# Minibinder substitutions against bacterial large ribosomal subunit protein bL17

Target sequence: MRHKHGYRKLNRTSSHRKALLKNLAIAIINEERIETTLPKAKTLRSYVEKLVTKARVGDFNAHRAIFQYLQDKEATKKLLNEIAPKFVGVNGGYTRVIKTRLRRGDASQMAFIEFVK

Starting binder: DEEIEKKIQEVLDAIKKISESKDYESVKKDMEKVFEKVSEEFKDNKKAFELLKEAIEKLGLKNFSIGLGKDSKGNKVLFIHFKFPNGAFITFLQ

Predicted structure:
């Protein structure tokens, strides 16, 4: 049975991963198109599309919850006021992931993630 | 006091006018004015903000909402939100 501080490792790893995902989400909201590794782009796609769906529904509490997730005023403003309104009436498919190049040094598969509108 | 009550009434009057309009751009413009006034005059005065919020709730409007949140640095963030009957919305935060 494992008692080797698994909770602490998971907690630190989870916090680091959460912060990375949040920063990537803020970046794509602000830039509307970013390049990252393919695995990060696929993970980010799922996360960002959930945010767009929540923003599109238009509840006050949902909009406040989006700010609680992002903790970034400018990114939240852009998501709520510029990005989400373009997708009213659309259920999913807000972003696309496009493979690009292999990164020099480690040959990681890179990809663009971008909003379709 | 009387100054705060007068400012609250001015905001309530503006909100009532907004709630009766169906023109998106007109509502957006008037919402911006209300947001600026509330942010400047109420956001940093907890007592005044709670009085304003209570007064807005007494209007019984289901399409207008106001609240506070915090950014990552702990600064207050004001939210206001309006929802049209057709599902369109306007949300301001700062």
């Amino acid at each position: 049975m494992r008692h080797k501080h698994g909770y602490r490792k998971l907690n630190r790893t989870s916090s680091h991963r959460k912060a990375l995902l949040k920063n990537l989400a803020i970046a794509i909201i602000n830039e509307e198109r970013i390049e990252t590794t393919l695995p990060k782009a696929k993970t980010l796609r799922s996360y960002v599309e959930k945010l767009v769906t929540k923003a599109r529904v238009g509840d006050f509490n949902a909009h406040r919850a989006i700010f609680q997730y992002l903790q970034d005023k400018e990114a939240t403003k852009k998501l709520l006021n510029e990005i989400a309104p373009k997708f009213v009436g659309v259920n999913g498919g807000y972003t696309r992931v496009i493979k690009t190049r292999l990164r020099r040094g480690d040959a990681s598969q890179m990809a663009f993630i971008e909003f379709v509108k | 006091d009387e100054e705060i009550e007068k400012k609250i009434q001015e905001v309530l009057d503006a909100i009532k006018k907004i709630s009766e309009s169906k023109d998106y751009e007109s509502v957006k413009k008037d919402m911006e004015k209300v947001f600026e006034k509330v942010s400047e005059e109420f956001k940093d005065n907890k007592k005044a903000f709670e009085l304003l919020k209570e007064a807005i709730e007494k209007l019984g409007l289901k399409n207008f909402s106001i609240g506070l949140g915090k950014d990552s640095k702990g600064n207050k963030v004001l939210f206001i939100h309006f929802k049209f009957p057709n599902g369109a919305f306007i949300t301001f935060l700062q």

All structures and binding changes here were predicted by a computational model, not measured.

## Ser65 to Asp

Judged against the starting baseline, this mutant's predicted hold on the target was looser. Both side chains, on the binder's first strand, lay against target Phe60, so the contacts did not explain the loss.

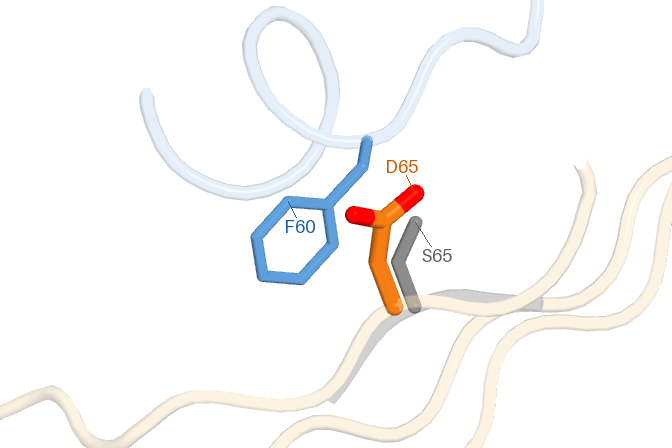
Ser65 to Asp beside target Phe60, with the old side chain gray, the new one orange and target residues blue. Dashes in these pictures mark polar contacts in a single prediction; a bond that most other predictions lack is treated as absent in the text.

## Asp71 to Glu, Phe79 to Asp and Leu93 to Glu

Predicted affinity fell sharply, and the mutant could not be placed reliably. Binder Asp71 had been peripheral, but Phe79 on the second strand had covered target Phe60, Arg64 and Phe67, while Leu93 on the third met target Phe67, Thr76 and Lys77. Burying carboxylates there was probably costly, though no substitution was isolated.

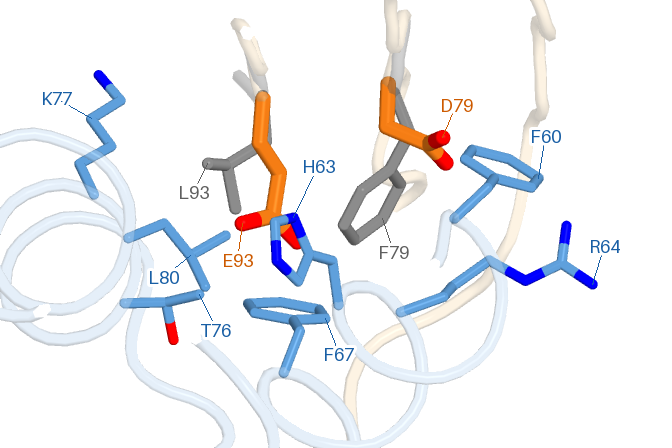
Leu93 to Glu and Phe79 to Asp, overlaid on the earlier pose near target Phe60, Arg64, Phe67 and Lys77.

## Leu93 to Trp

With this substitution, predicted recognition deteriorated greatly, leaving no dependable pose. Tryptophan kept the hydrophobic character but may have been too bulky for leucine's place among target Phe67, Thr76 and Lys77.

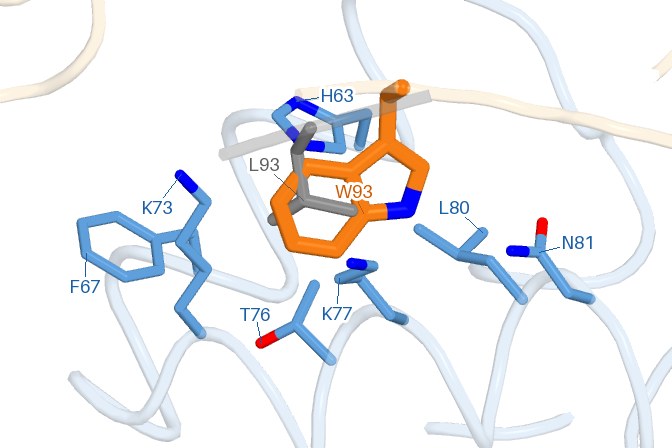
Leu93 to Trp near target Phe67, Thr76 and Lys77.

## His81 to Arg

The predicted verdict was greatly reduced binding, with an uncertain pose. On the second strand, histidine had hydrogen-bonded to the backbone of target Gly58 and rested against Asp59 and Phe60. The longer arginine probably could not reproduce that fit.

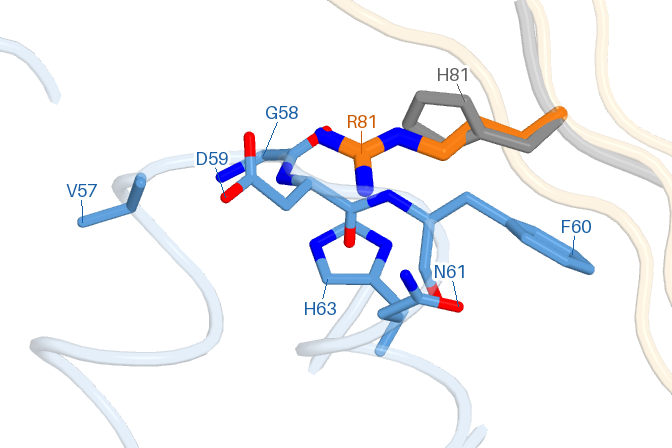
His81 to Arg, overlaid on the earlier pose near target Gly58, Asp59 and Phe60.

## Lys83 to Arg

This mutant was predicted to bind far more weakly than the baseline and had no reliable placement. Lysine, also on the second strand, had made a hydrogen bond to target Val57's backbone and a salt bridge with Asp59. Arginine kept the charge, suggesting that its size or shape was at fault.

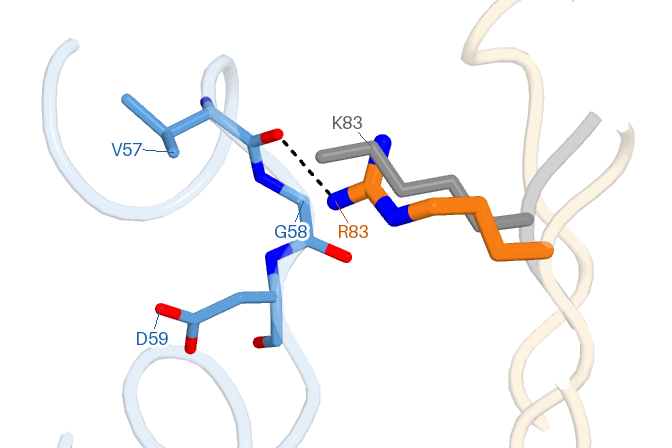
Lys83 to Arg near target Val57, Gly58 and Asp59.

## Phe89 to Tyr

The binder bearing Tyr89 engaged the target more tightly in the model and became the baseline. This third-strand ring stayed against target Gly58 and His63, traded Arg56 for Leu80, and hydrogen-bonded to Leu80's backbone. The added hydroxyl plausibly supplied an anchor without sacrificing aromatic packing. Binder Leu68 also gained a backbone hydrogen bond to target Arg64.

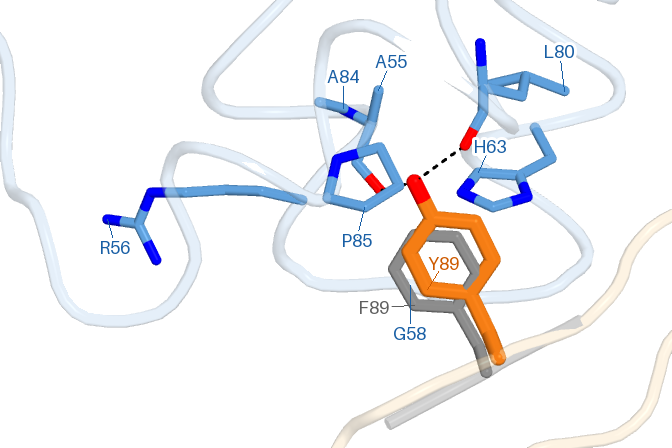
Phe89 to Tyr near target Arg56, Gly58, His63 and Leu80.

## Ser65 to Asp, Gly67 to Tyr and His81 to Met

This mutant's predicted hold was looser than the baseline's. Binder Asp65 formed a salt bridge with target Arg64, and first-strand Tyr67 reached target Arg64 and Gln68. However, Met81 lacked histidine's bond to target Gly58, and binder Phe79 lost target Phe60 and Arg64. Those losses may have outweighed the gains.

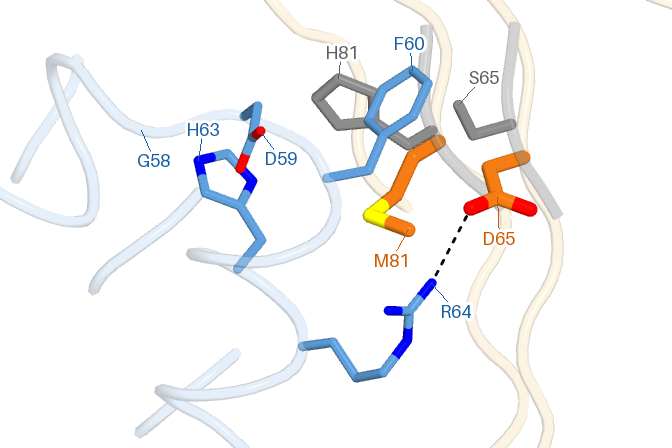
His81 to Met and Ser65 to Asp near target Gly58, Phe60 and Arg64.

## Ser65 to Asp, Gly67 to Tyr and Gln94 to Asn

Predicted affinity improved, and all three substitutions entered the baseline. Where glycine had only grazed target Phe60, binder Tyr67 lay across target Phe60, Arg64 and Phe67 and hydrogen-bonded to Gln68. The binder's terminal Asn94 bonded to target Lys73, which glutamine had hardly reached, while Asp65 stayed against target Phe60.

Filling the space beside glycine plausibly helped, but no substitution could take sole credit. The preceding mutant also carried Asp65 and Tyr67, so keeping His81, adding Asn94 or both made the difference between them.

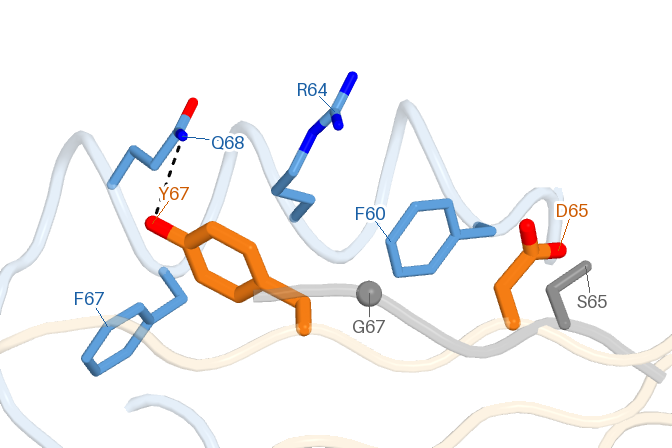
Gly67 to Tyr and Ser65 to Asp near target Phe60, Arg64, Phe67 and Gln68.

## Ser72 to Asp

Recognition was predicted to deteriorate with this loop substitution. Both residues made the same backbone-to-backbone hydrogen bond with target Gln71, leaving the loss unexplained.

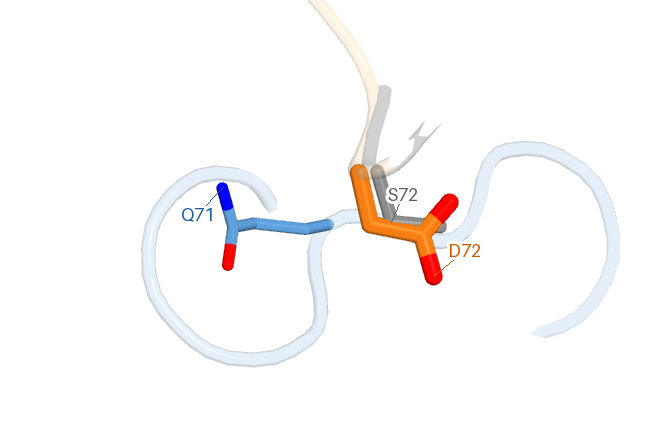
Ser72 to Asp beside target Gln71.

## Phe79 to Met

The computed verdict was improved binding, and Met79 joined the baseline. It kept phenylalanine's contacts with target Phe60 and His63 and exchanged Leu80 for Arg64. Binder Thr91 now met target Leu80, and Leu93 reached target Lys73. A flexible hydrophobic chain may have let the neighboring residues settle better.

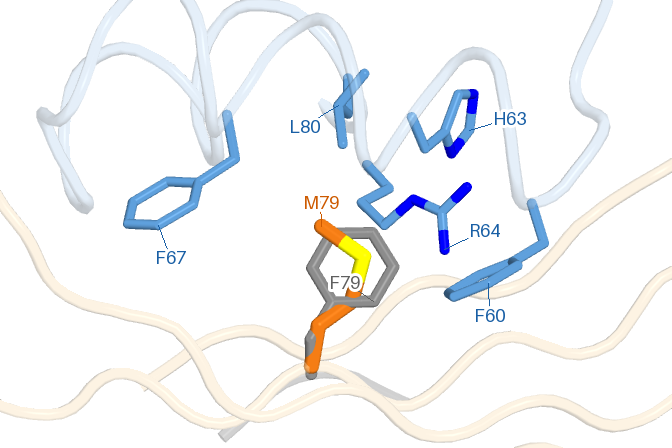
Phe79 to Met near target Phe60, His63, Arg64 and Leu80.

## Lys83 to Leu, Leu93 to Asp and Asn94 to Asp

This mutant was predicted to bind much more weakly, and its position was unresolved. Leu83 had no side-chain donor for target Val57's backbone, Asp93 put charge where leucine had met target Phe67, and Asp94 altered the partner of target Lys73. Any of these could have contributed.

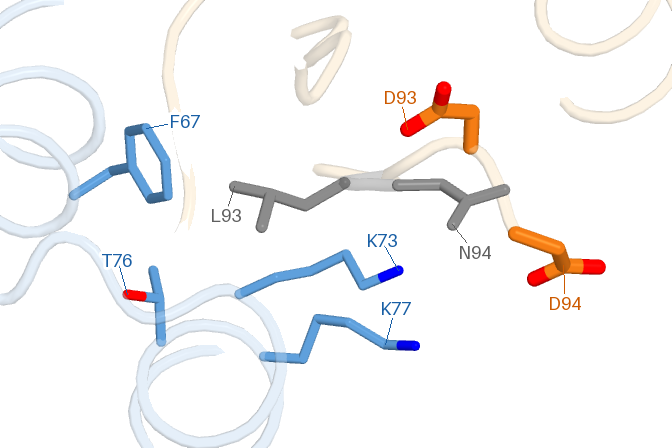
Leu93 to Asp and Asn94 to Asp, overlaid on the earlier pose near target Phe67, Lys73, Thr76 and Lys77.

## His81 to Arg

On the updated baseline, the binder bearing Arg81 engaged the target far less tightly in the model. Arginine hydrogen-bonded to target His63 instead of the Gly58 backbone, and binder Lys83 lost target Val57 and Gly58. The new bond apparently could not compensate for loosening the grip on this stretch of the target.

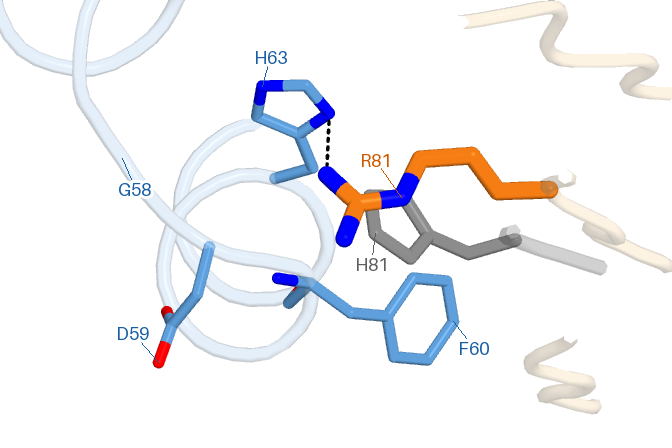
His81 to Arg near target Gly58, Asp59, Phe60 and His63.

## Lys70 to Trp, Asp71 to Gln and Met79 to Phe

The predicted hold was far looser, with no trustworthy pose. Binder Lys70 and Asp71, on the first strand, had only brushed target Phe67. Restoring Phe79 undid a gain, but that residue had supported a defined pose before, so one or both of the other substitutions probably contributed.

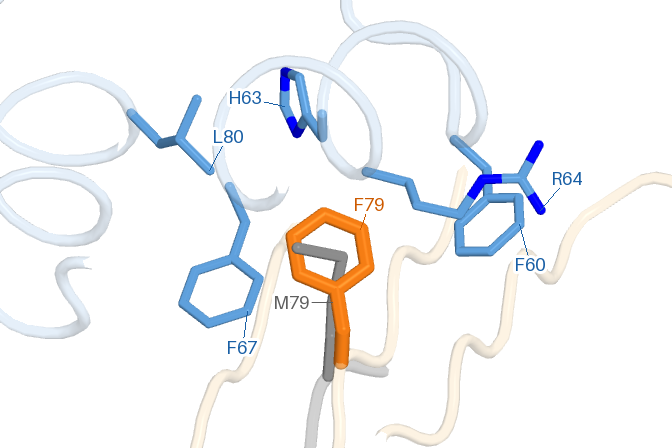
Met79 to Phe, overlaid on the earlier pose near target Phe60, His63 and Arg64.

## Thr91 to Val

Predicted affinity diminished greatly. Third-strand threonine had hydrogen-bonded to target His63 and touched Leu80, whereas valine kept no stable contact. The binder shifted, and its Lys83 lost target Val57 and Gly58. Because valine is similar in shape, the missing hydroxyl was the likely cause.

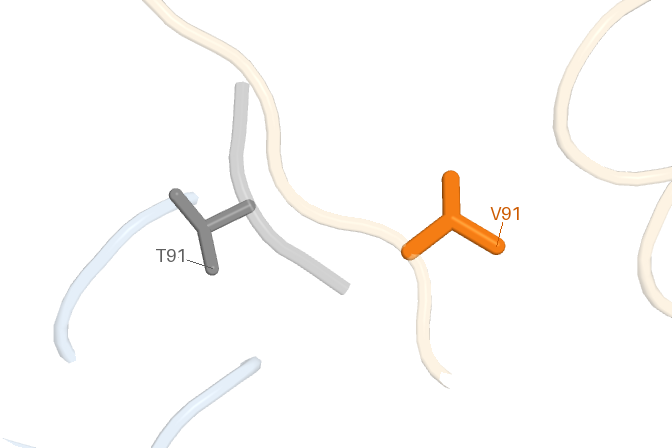
Thr91 to Val, with the old binder overlaid on the new pose and no target residue near enough to draw.

## Asp65 to Lys, Tyr67 to Gly and Tyr89 to Asp

With these substitutions, predicted recognition deteriorated. Binder Lys65 still met target Phe60, but Gly67 gave up tyrosine's broad packing and its bond to target Gln68. Asp89 kept only target Gly58, losing His63 and the Leu80 backbone bond. Removing the rings probably hurt, though their separate costs were unknown.

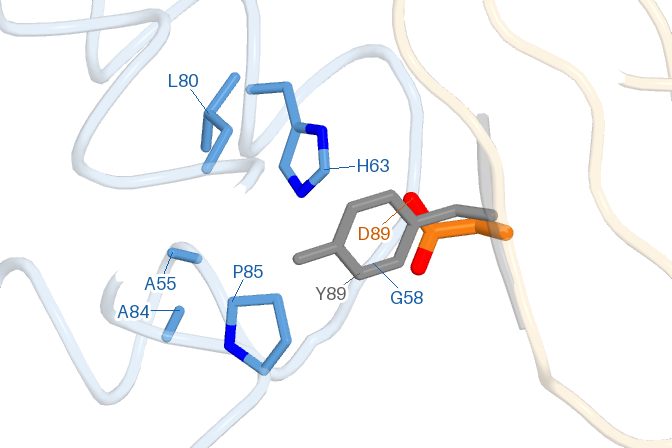
Tyr89 to Asp near target Gly58, His63 and Leu80.

## Tyr89 to Leu

The predicted verdict was greatly reduced binding. Leucine lost the bond to target Leu80 and lay against Asp59, Phe60 and His63, while binder Tyr67 and Met79 both lost target Phe60. This rearrangement may explain why it fared worse than the mutant containing Asp89, which also lacked the ring and the bond.

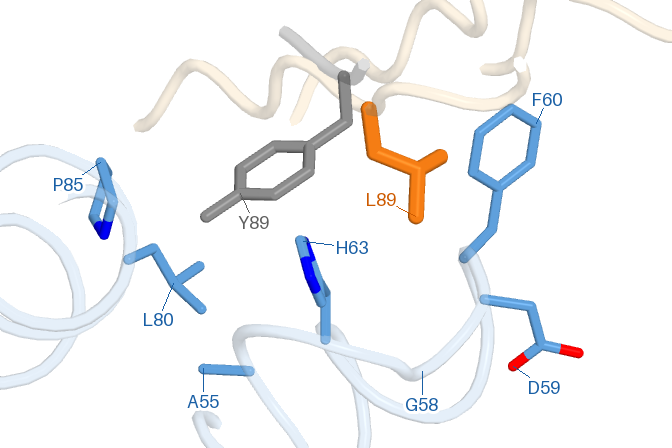
Tyr89 to Leu near target Asp59, Phe60, His63 and Leu80.

## Lys83 to His

This mutant was predicted to bind about as strongly as the baseline, which kept Lys83. Histidine touched target Gly58 and Asp59 without bonding to Val57, and binder Leu93 and Asn94 lost target Lys73. A new bond from binder His81 to target Phe60's backbone may have offset these losses.

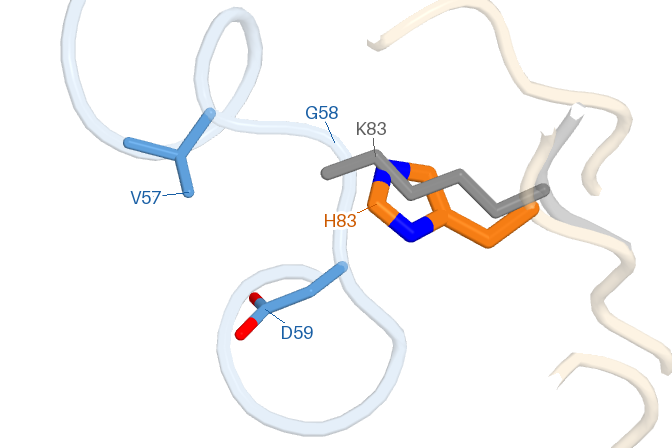
Lys83 to His near target Val57, Gly58 and Asp59.

## Asp65 to Glu

The binder bearing Glu65 engaged the target about as tightly in the model, and Asp65 stayed. Both acids rested against target Phe60. The extra length, and binder Leu93's lost contact with target Lys73, apparently mattered little.

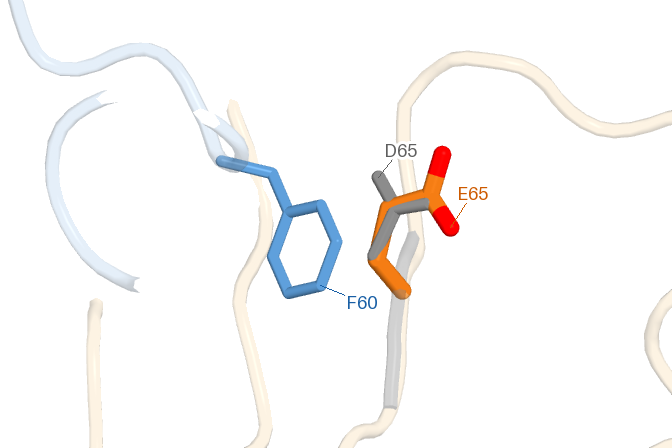
Asp65 to Glu beside target Phe60.

## Final design

The best design combined Ser65 to Asp, Gly67 to Tyr, Phe79 to Met, Phe89 to Tyr and Gln94 to Asn. It was predicted to bind far better than the starting binder, through a confidently modelled interface.

Final sequence: DEEIEKKIQEVLDAIKKISESKDYESVKKDMEKVFEKVSEEFKDNKKAFELLKEAIEKLGLKNFDIYLGKDSKGNKVLMIHFKFPNGAYITFLN

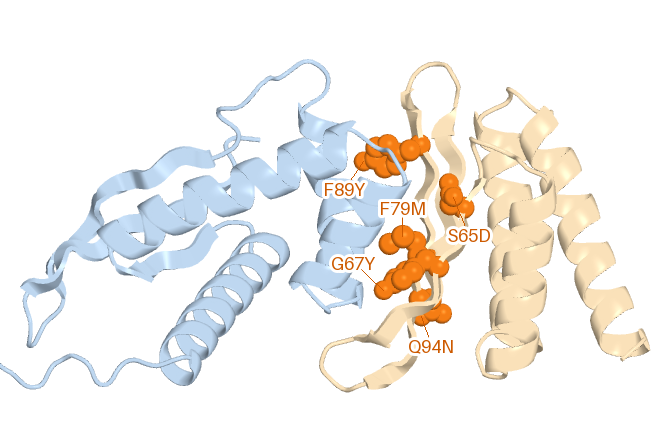
The final complex, with the target pale blue, the binder pale orange and side chains differing from the start as orange spheres.

## What the target wants from a binder

The predictions favored three binder strands covering the target's helical surface around Phe60, His63, Arg64 and Phe67. Hydrophobic side chains needed the right shape: methionine over phenylalanine at binder position 79, and leucine over tryptophan at 93. Tyr67 added broad coverage, although it helped only as part of a combination.

Specific hydrogen bonds accompanied that packing, from binder His81 to target Gly58, Tyr89 to target Leu80 and Thr91 to target His63. Binder Asn94 also bonded to target Lys73, but its benefit was never isolated. Position 83 accepted lysine or histidine, and 65 took aspartate or glutamate about equally, though Asp65 alone had been worse than serine.

The predictions argued against arginine at binder positions 81 and 83, leucine at 89, valine at 91 and aspartate at 72. Acids at 79, 89 and 93 also looked unfavorable, but were tested only alongside other substitutions.